# Side-chain changes in a minibinder against RsfS

The target was the ribosomal silencing factor RsfS from a Planctomycetota bacterium.

Target sequence: MPDETPEPRRLNCSSRQLALYAAARMLDKGGEDVAVLALVPGTRIFDYIVLASGRSERQTTTLAAEVYHFCKRHQIPHRPVEGAQGWRVVDCFDVVVHAFTEEQRAYYDLDHLWSDAETLDLARELPLLPPVDDDEDTAG

Starting binder sequence: EKKKFKNLDPFAKVILRHLIRSGPEEVYEIFGGLDSFDDMMDYLNSMDEEEALKKIKDIVKYFERR

Structure prediction before any mutation:
Amino acid sequence: MPDETPEPRRLNCSSRQLALYAAARMLDKGGEDVAVLALVPGTRIFDYIVLASGRSERQTTTLAAEVYHFCKRHQIPHRPVEGAQGWRVVDCFDVVVHAFTEEQRAYYDLDHLWSDAETLDLARELPLLPPVDDDEDTAG
Amino acid sequence: EKKKFKNLDPFAKVILRHLIRSGPEEVYEIFGGLDSFDDMMDYLNSMDEEEALKKIKDIVKYFERR
């Protein structure tokens, strides 16, 4: 038995599941008013937008970093975190994640930009997510 | 100064990148024939923040209706 520790597997998930995992991770880190919007099929931009509020500019960085690290750990395609000053973006191609301060979110009002989007019912859908690897937070 | 609306910068970049991927000719026409990402960003950065936000939102609405 030369190999006793298998390599970690990448997470195989749909874009809808990725958006929901990102929302759940930000909720776990204290994100507020977390929303997932599904754009109308055929919109030709991206498929899902995840929005979350942080209580401070620092928390918006923490929220975005949590999503970035989740993607990196599970080998989900993503770009580096973008933004500054209380507005961070993680571009996961089909899913785009925004973390704002409450003030920035209210002022720019991106929640209502997507008037044809469906707002997902997180209370119903998050419990249905397949569990992820349970050693997720012990990495140093 | 050029940095007064930097808060929109990451939003503008992400939106523009995705729209160019999805419909590059439409984006280039909307920007009056500007044909590079950097030129489009410079254009947005040259205008007042409220004007830039409105323009970005109008472009998103255009693609959303397709």

Every structure and binding outcome described here came from computation, and none was measured in an experiment.

## The first helix and its neighbours

The first variant changed binder lysine 6 to tyrosine, arginine 17 to phenylalanine, leucine 19 to phenylalanine and phenylalanine 63 to methionine. Predicted binding was greatly reduced relative to the reference, meaning the best design so far, here the starting one. Arg17 had formed salt bridges with target Glu82 and Asp91, Leu19 and Phe63 had rested against target Ile45, and Lys6 had no steady partner. The variant could not be placed reliably on RsfS, and the combination obscured each substitution's share of the damage.

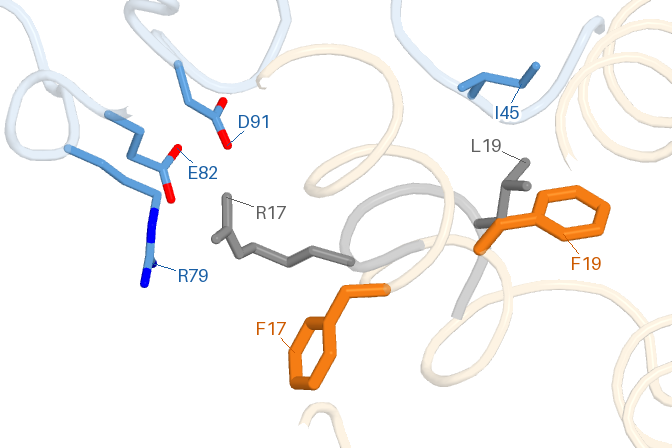
Arginine 17 and leucine 19 to phenylalanine, laid onto the earlier pose near target Ile45, Arg79, Glu82 and Asp91, with old side chains gray, new ones orange and target residues blue. Throughout, dashed lines are the polar contacts of just the one model drawn; a bond that most other predictions lack is treated as absent in the text.

With binder lysine replacing arginine 21, predicted affinity rose, and this variant became the reference. Arg21 had only grazed target Ile45 and Asp94, and Lys21 made no lasting contact. Elsewhere, binder Glu64 settled against target Ser115 and no longer sat close to the like-charged Asp116. That may have helped, but the contacts at position 21 did not explain the gain.

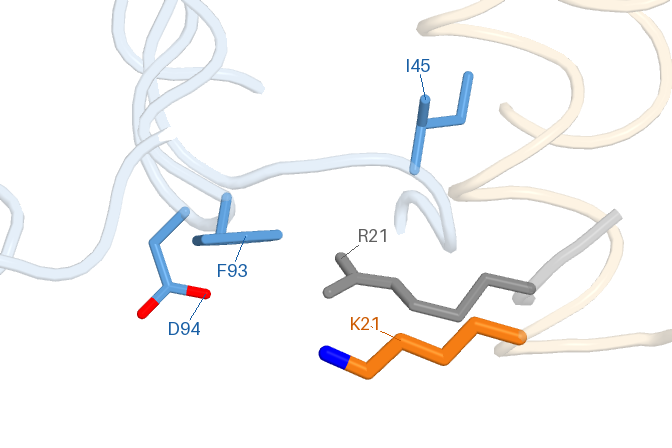
Arginine 21 to lysine, near target Ile45, Phe93 and Asp94.

Changing binder arginine 17 to phenylalanine on its own sharply lowered predicted binding and left no trustworthy placement. Although Arg17 lay against the target's similarly positive Arg79, it also paired with the acidic Glu82 and Asp91. An uncharged ring cannot make those salt bridges, so their loss was the likely cause, and could have been enough to sink the first variant too.

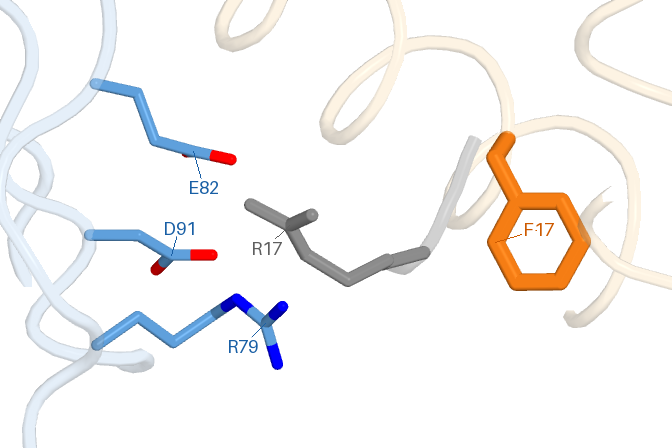
Arginine 17 to phenylalanine, laid onto the earlier pose beside target Arg79, Glu82 and Asp91.

## Polar contacts along the target backbone

For the variant changing binder lysine 61 to histidine, computed affinity held steady. Lys61, on the fourth helix, had leaned on target Leu113. Histidine kept that contact and added a hydrogen bond to the same residue's backbone, but the addition brought no clear benefit, and lysine stayed.

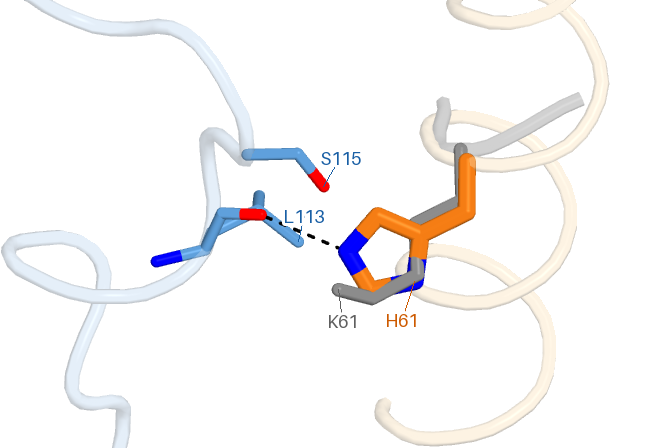
Lysine 61 to histidine, beside target Leu113 and Ser115.

A binder carrying serine 22 to aspartate roughly matched the reference in predicted binding. Ser22 had touched target Arg44 and hydrogen-bonded to its backbone. Aspartate might seem a natural partner for arginine, yet it only brushed Arg44 and formed no salt bridge. The substitution was not kept, though it suggested that the serine's hydrogen bond was dispensable.

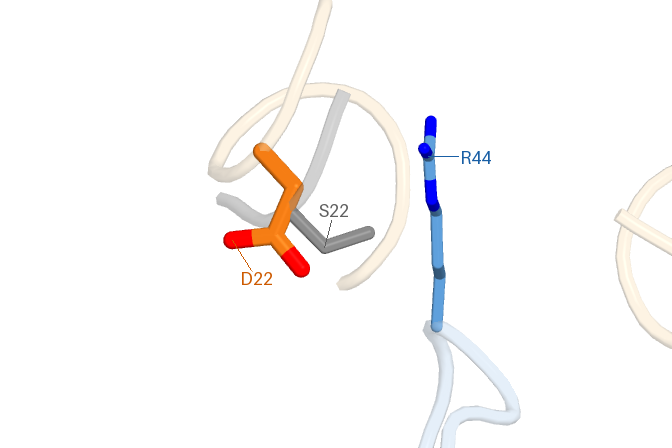
Serine 22 to aspartate, beside target Arg44.

Introducing lysine 61 to arginine into the binder left its expected affinity about the same. Arginine preserved the positive charge and the contact with target Leu113, and reached the backbone of target His112 with a hydrogen bond, while binder Glu64 lost its packing against target Ser115. Position 61 appeared to accept several polar side chains, and the reference was unchanged.

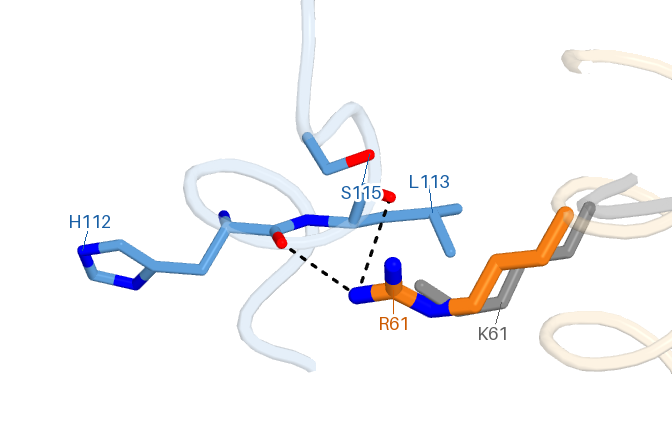
Lysine 61 to arginine, near target His112, Leu113 and Ser115.

## The face of the first helix

After binder histidine 18 was changed to arginine, predicted binding improved, and Arg18 was carried forward. His18 had lain against target Ile45, Phe46 and Phe93, hydrogen-bonding to Asp91 and the Ile45 backbone. Arginine gave up the Phe46 contact but added a bond to the Phe93 backbone and made a salt bridge with Asp91. Its long, charged side chain can donate hydrogen bonds in several directions, which probably outweighed this and other losses, including binder Ile15's contact with target Phe46.

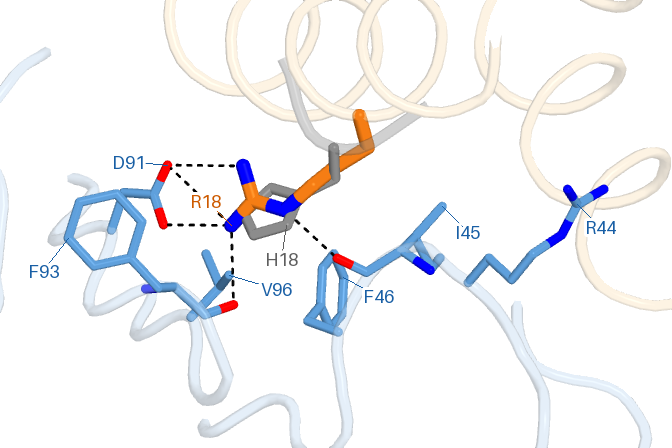
Histidine 18 to arginine, among target Ile45, Phe46, Asp91 and Phe93.

With phenylalanine 11 changed to isoleucine, the binder's modelled affinity fell. The ring had nestled among target Trp87, His98, Leu110, Leu113 and Trp114, whereas isoleucine reached only Trp87 and Leu110. Binder Lys57 and Lys61 also lost hydrogen bonds to the target backbone. Hydrophobic character alone seemed insufficient here, as the smaller, branched side chain did not span the pocket. Phe11 stayed.

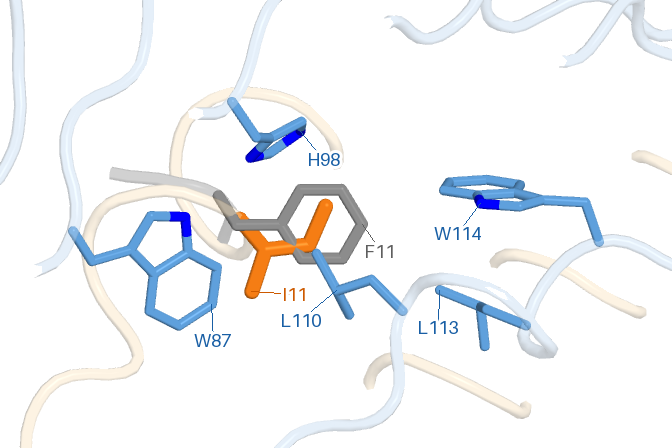
Phenylalanine 11 to isoleucine, among target Trp87, His98, Leu110, Leu113 and Trp114.

## Around target Tyr108 and the binder's N-terminus

Changing binder glutamate 26 to lysine, glutamate 49 to methionine, glutamate 50 to lysine and lysine 57 to methionine greatly lowered predicted binding, and no dependable complex emerged. Glu26 had formed a salt bridge with target Arg44, which lysine would tend to repel. Glu49 and Lys57 had hydrogen-bonded to target Tyr108, the latter through its backbone, a role methionine fills poorly. Glu50 had no regular partner. Any of these changes could have contributed.

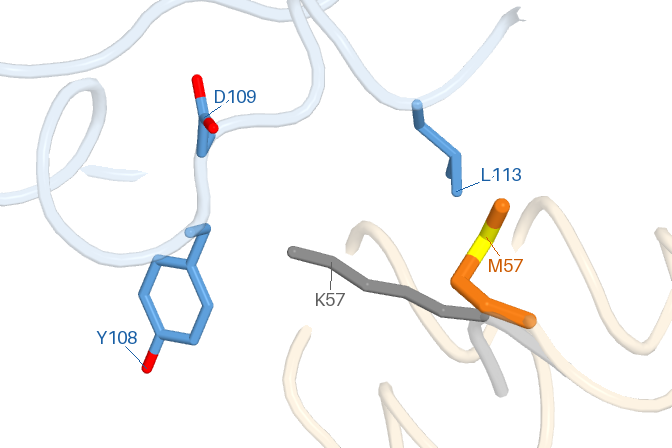
Lysine 57 to methionine, laid onto the earlier pose near target Tyr108, Asp109 and Leu113.

For the lysine 4 to histidine variant, predicted affinity was essentially unchanged. This position lay in a binder loop, and neither side chain engaged the target consistently, which fitted the neutral result. The reference stayed as it was.

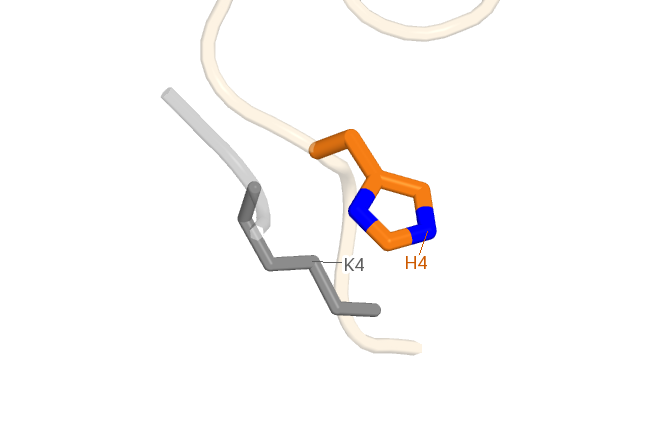
Lysine 4 to histidine, with no target residue close enough to draw.

A binder combining lysine 4 to histidine, leucine 8 to isoleucine, serine 22 to methionine and glutamate 50 to glutamine outperformed the reference in predicted binding, and all four substitutions were kept. Gln50 gained a hydrogen bond to target Tyr107, where glutamate had made no stable contact. Ile8 lay against target Trp87 and Tyr108 as leucine had, Met22 skimmed target Arg44 like the serine before it, and His4 remained unengaged. The new bond was a plausible contributor, but no variant tested Gln50 alone.

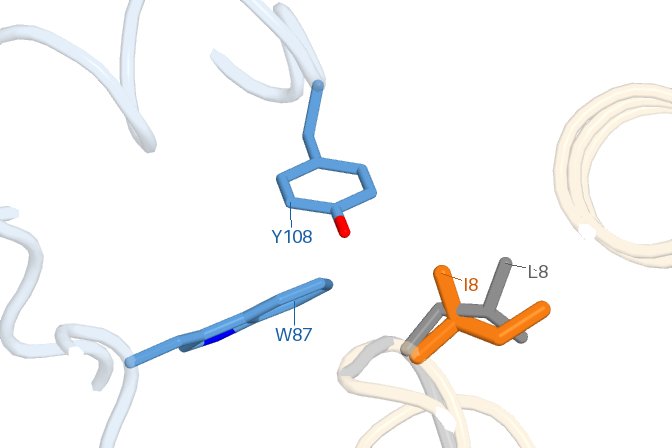
Leucine 8 to isoleucine, beside target Trp87 and Tyr108.

Introducing isoleucine 8 to alanine into the binder's first helix lowered its computed affinity. Alanine still touched target Trp87 and Tyr108, so the partners were the same. A lone methyl group presumably covered less of those aromatic rings than isoleucine or leucine could, and Ile8 was retained.

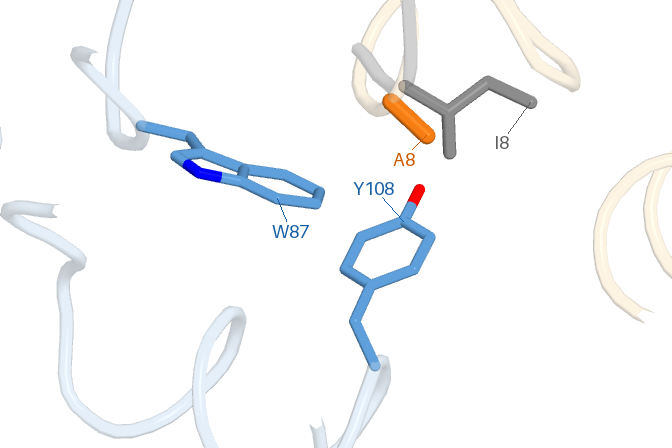
Isoleucine 8 to alanine, beside target Trp87 and Tyr108.

## Along the first and fourth helices

The next variant changed binder isoleucine 8 to leucine, proline 10 to threonine, phenylalanine 11 to glutamate and arginine 17 to glutamate. Predicted binding was severely reduced, with no convincing bound arrangement. Leucine had been tolerated earlier, while Pro10 had fitted against target Glu82, Gly83 and Val89. The glutamates were the likelier culprits: in the old geometry, one would put a charge into Phe11's largely hydrophobic pocket, and the other would face target Glu82 and Asp91 with their own charge.

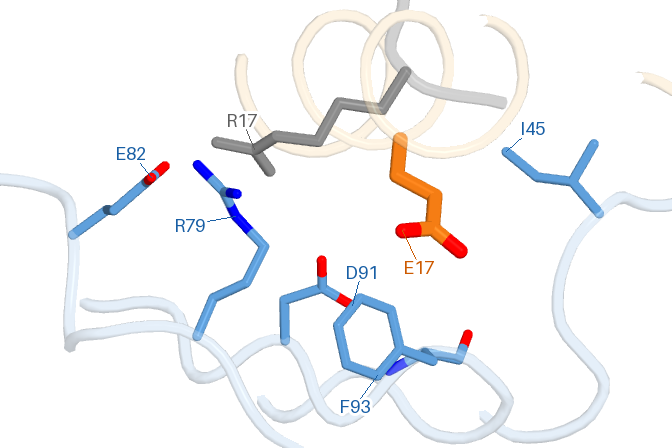
Arginine 17 to glutamate, with target Ile45, Arg79, Glu82, Asp91 and Phe93.

With aspartate 48 changed to proline, the binder's predicted affinity stayed where it was. Neither residue held a contact with the target from this loop before the fourth helix. The loop apparently accommodated proline's rigid backbone, but the substitution was not adopted.

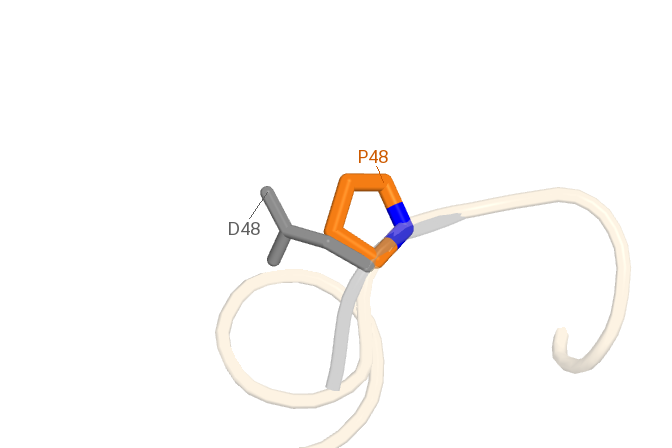
Aspartate 48 to proline, with no target residue near enough to show.

Changing binder glutamate 64 to lysine kept modelled binding steady. Glu64 had hydrogen-bonded to target Ser115. Lysine instead formed a salt bridge with target Asp116 and bonded to the Leu113 backbone, while binder Lys61 lost its bonds to Leu113 and Ser115. The charge reversal seemed to trade one polar network for another of similar value, and Glu64 remained.

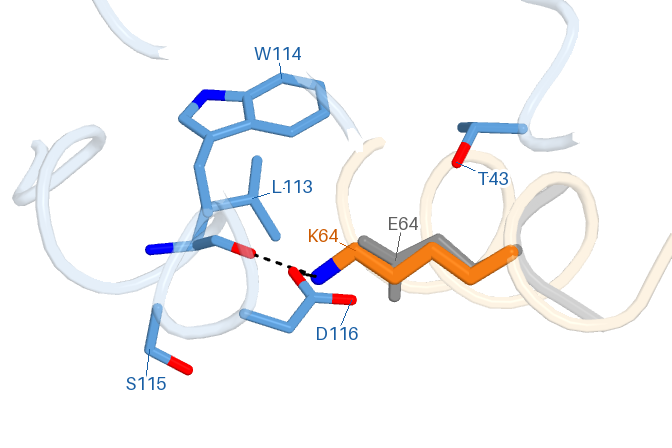
Glutamate 64 to lysine, near target Leu113, Trp114, Ser115 and Asp116.

For the variant changing binder proline 10 to valine, valine 14 to glutamine, arginine 17 to glutamine and arginine 18 to aspartate, predicted affinity declined steeply. Its position on RsfS became uncertain. Pro10 and Val14 had supplied compact nonpolar contacts, the latter with target Phe46, Asp91 and Val96. Losing both arginines removed their salt-bridging charges, and Asp18 would confront target Asp91 with another acid. Electrostatics probably mattered, though the effects were not separated.

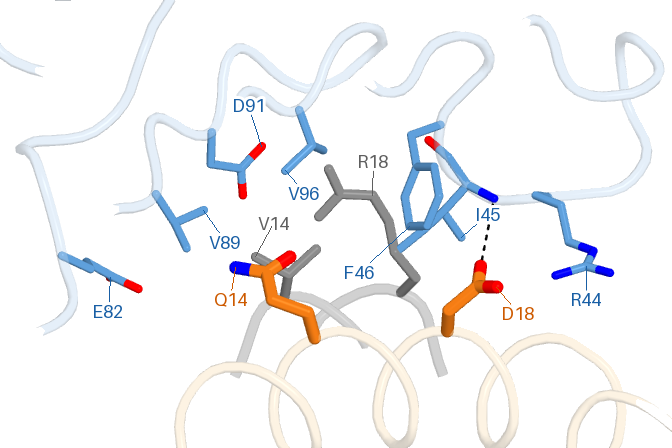
Arginine 18 to aspartate and valine 14 to glutamine, with target Ile45, Phe46, Glu82, Asp91 and Val96.

A binder carrying proline 10 to isoleucine, glutamate 49 to asparagine, valine 60 to proline and glutamate 64 to isoleucine fell far short of the reference in predicted binding. Ile10 kept proline's partners, and Asn49 still bonded to target Tyr108. Pro60 retained target Trp114 but exchanged Leu113 for Ile45, while Ile64 traded the Ser115 bonds for contact with target Val40 and Thr43. Binder Lys57 and Lys61 lost their bonds to the target's Tyr108 and Leu113 backbones. Proline may have distorted the fourth helix, but it was not tested alone.

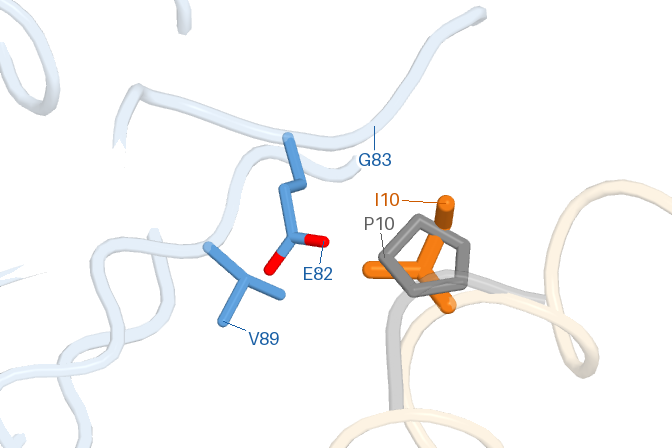
Proline 10 to isoleucine, beside target Glu82, Gly83 and Val89.

Introducing glutamate 49 to proline into the binder greatly lowered its expected affinity. Glu49 had both touched and hydrogen-bonded to target Tyr108, whereas proline lay against Tyr107. Binder Asn7 and Lys57 also lost their contacts with Tyr108, and Asn7 its bond to target Gln104. New contacts from binder Phe5 and Pro10 apparently could not offset the loosened hold around Tyr108.

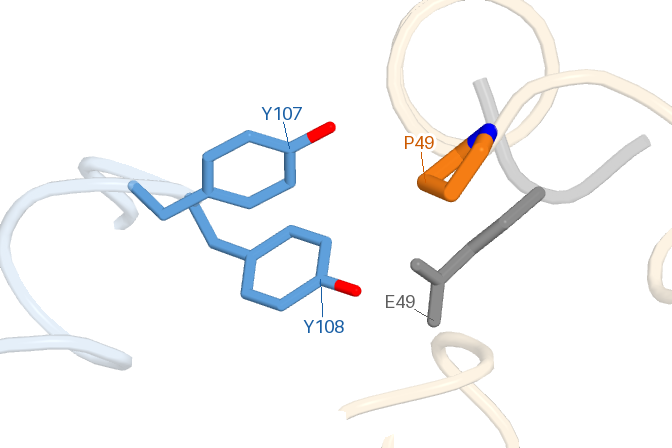
Glutamate 49 to proline, beside target Tyr107 and Tyr108.

## The interface as a whole

The best design carried lysine 4 to histidine, leucine 8 to isoleucine, histidine 18 to arginine, arginine 21 to lysine, serine 22 to methionine and glutamate 50 to glutamine. It was predicted to bind far better than the starting design, with a confidently modelled interface.

Final binder sequence: EKKHFKNIDPFAKVILRRLIKMGPEEVYEIFGGLDSFDDMMDYLNSMDEQEALKKIKDIVKYFERR

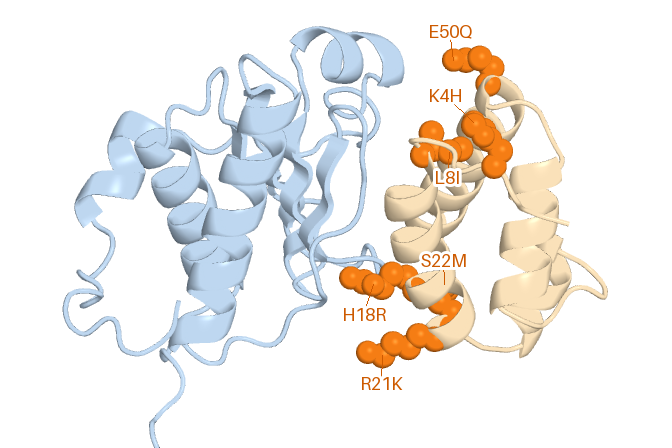
The final complex, with the target pale blue, the binder pale orange and side chains that differ from the start as orange spheres.

On the binder's first helix, the predictions favored arginine at position 17 facing target Glu82 and Asp91, and another at 18 joining Asp91 to nearby target backbone. They preferred phenylalanine to isoleucine at 11, in the pocket between target Trp87 and Trp114, and a substantial aliphatic side chain at 8 against Trp87 and Tyr108.

On the fourth helix, the favored design had hydrogen-bonding side chains at 49, 50 and 57 around target Tyr107 and Tyr108, with nonpolar Leu53 against Tyr108 and Val60 against Leu113 and Trp114. Binder positions 4, 22, 48, 61 and 64 tolerated the single substitutions tried. The predictions argued against replacing Arg17 with an uncharged ring, shrinking residues 8 or 11, or placing proline at 49. Less directly, they discouraged acids at 11, 17 or 18 and proline at 60.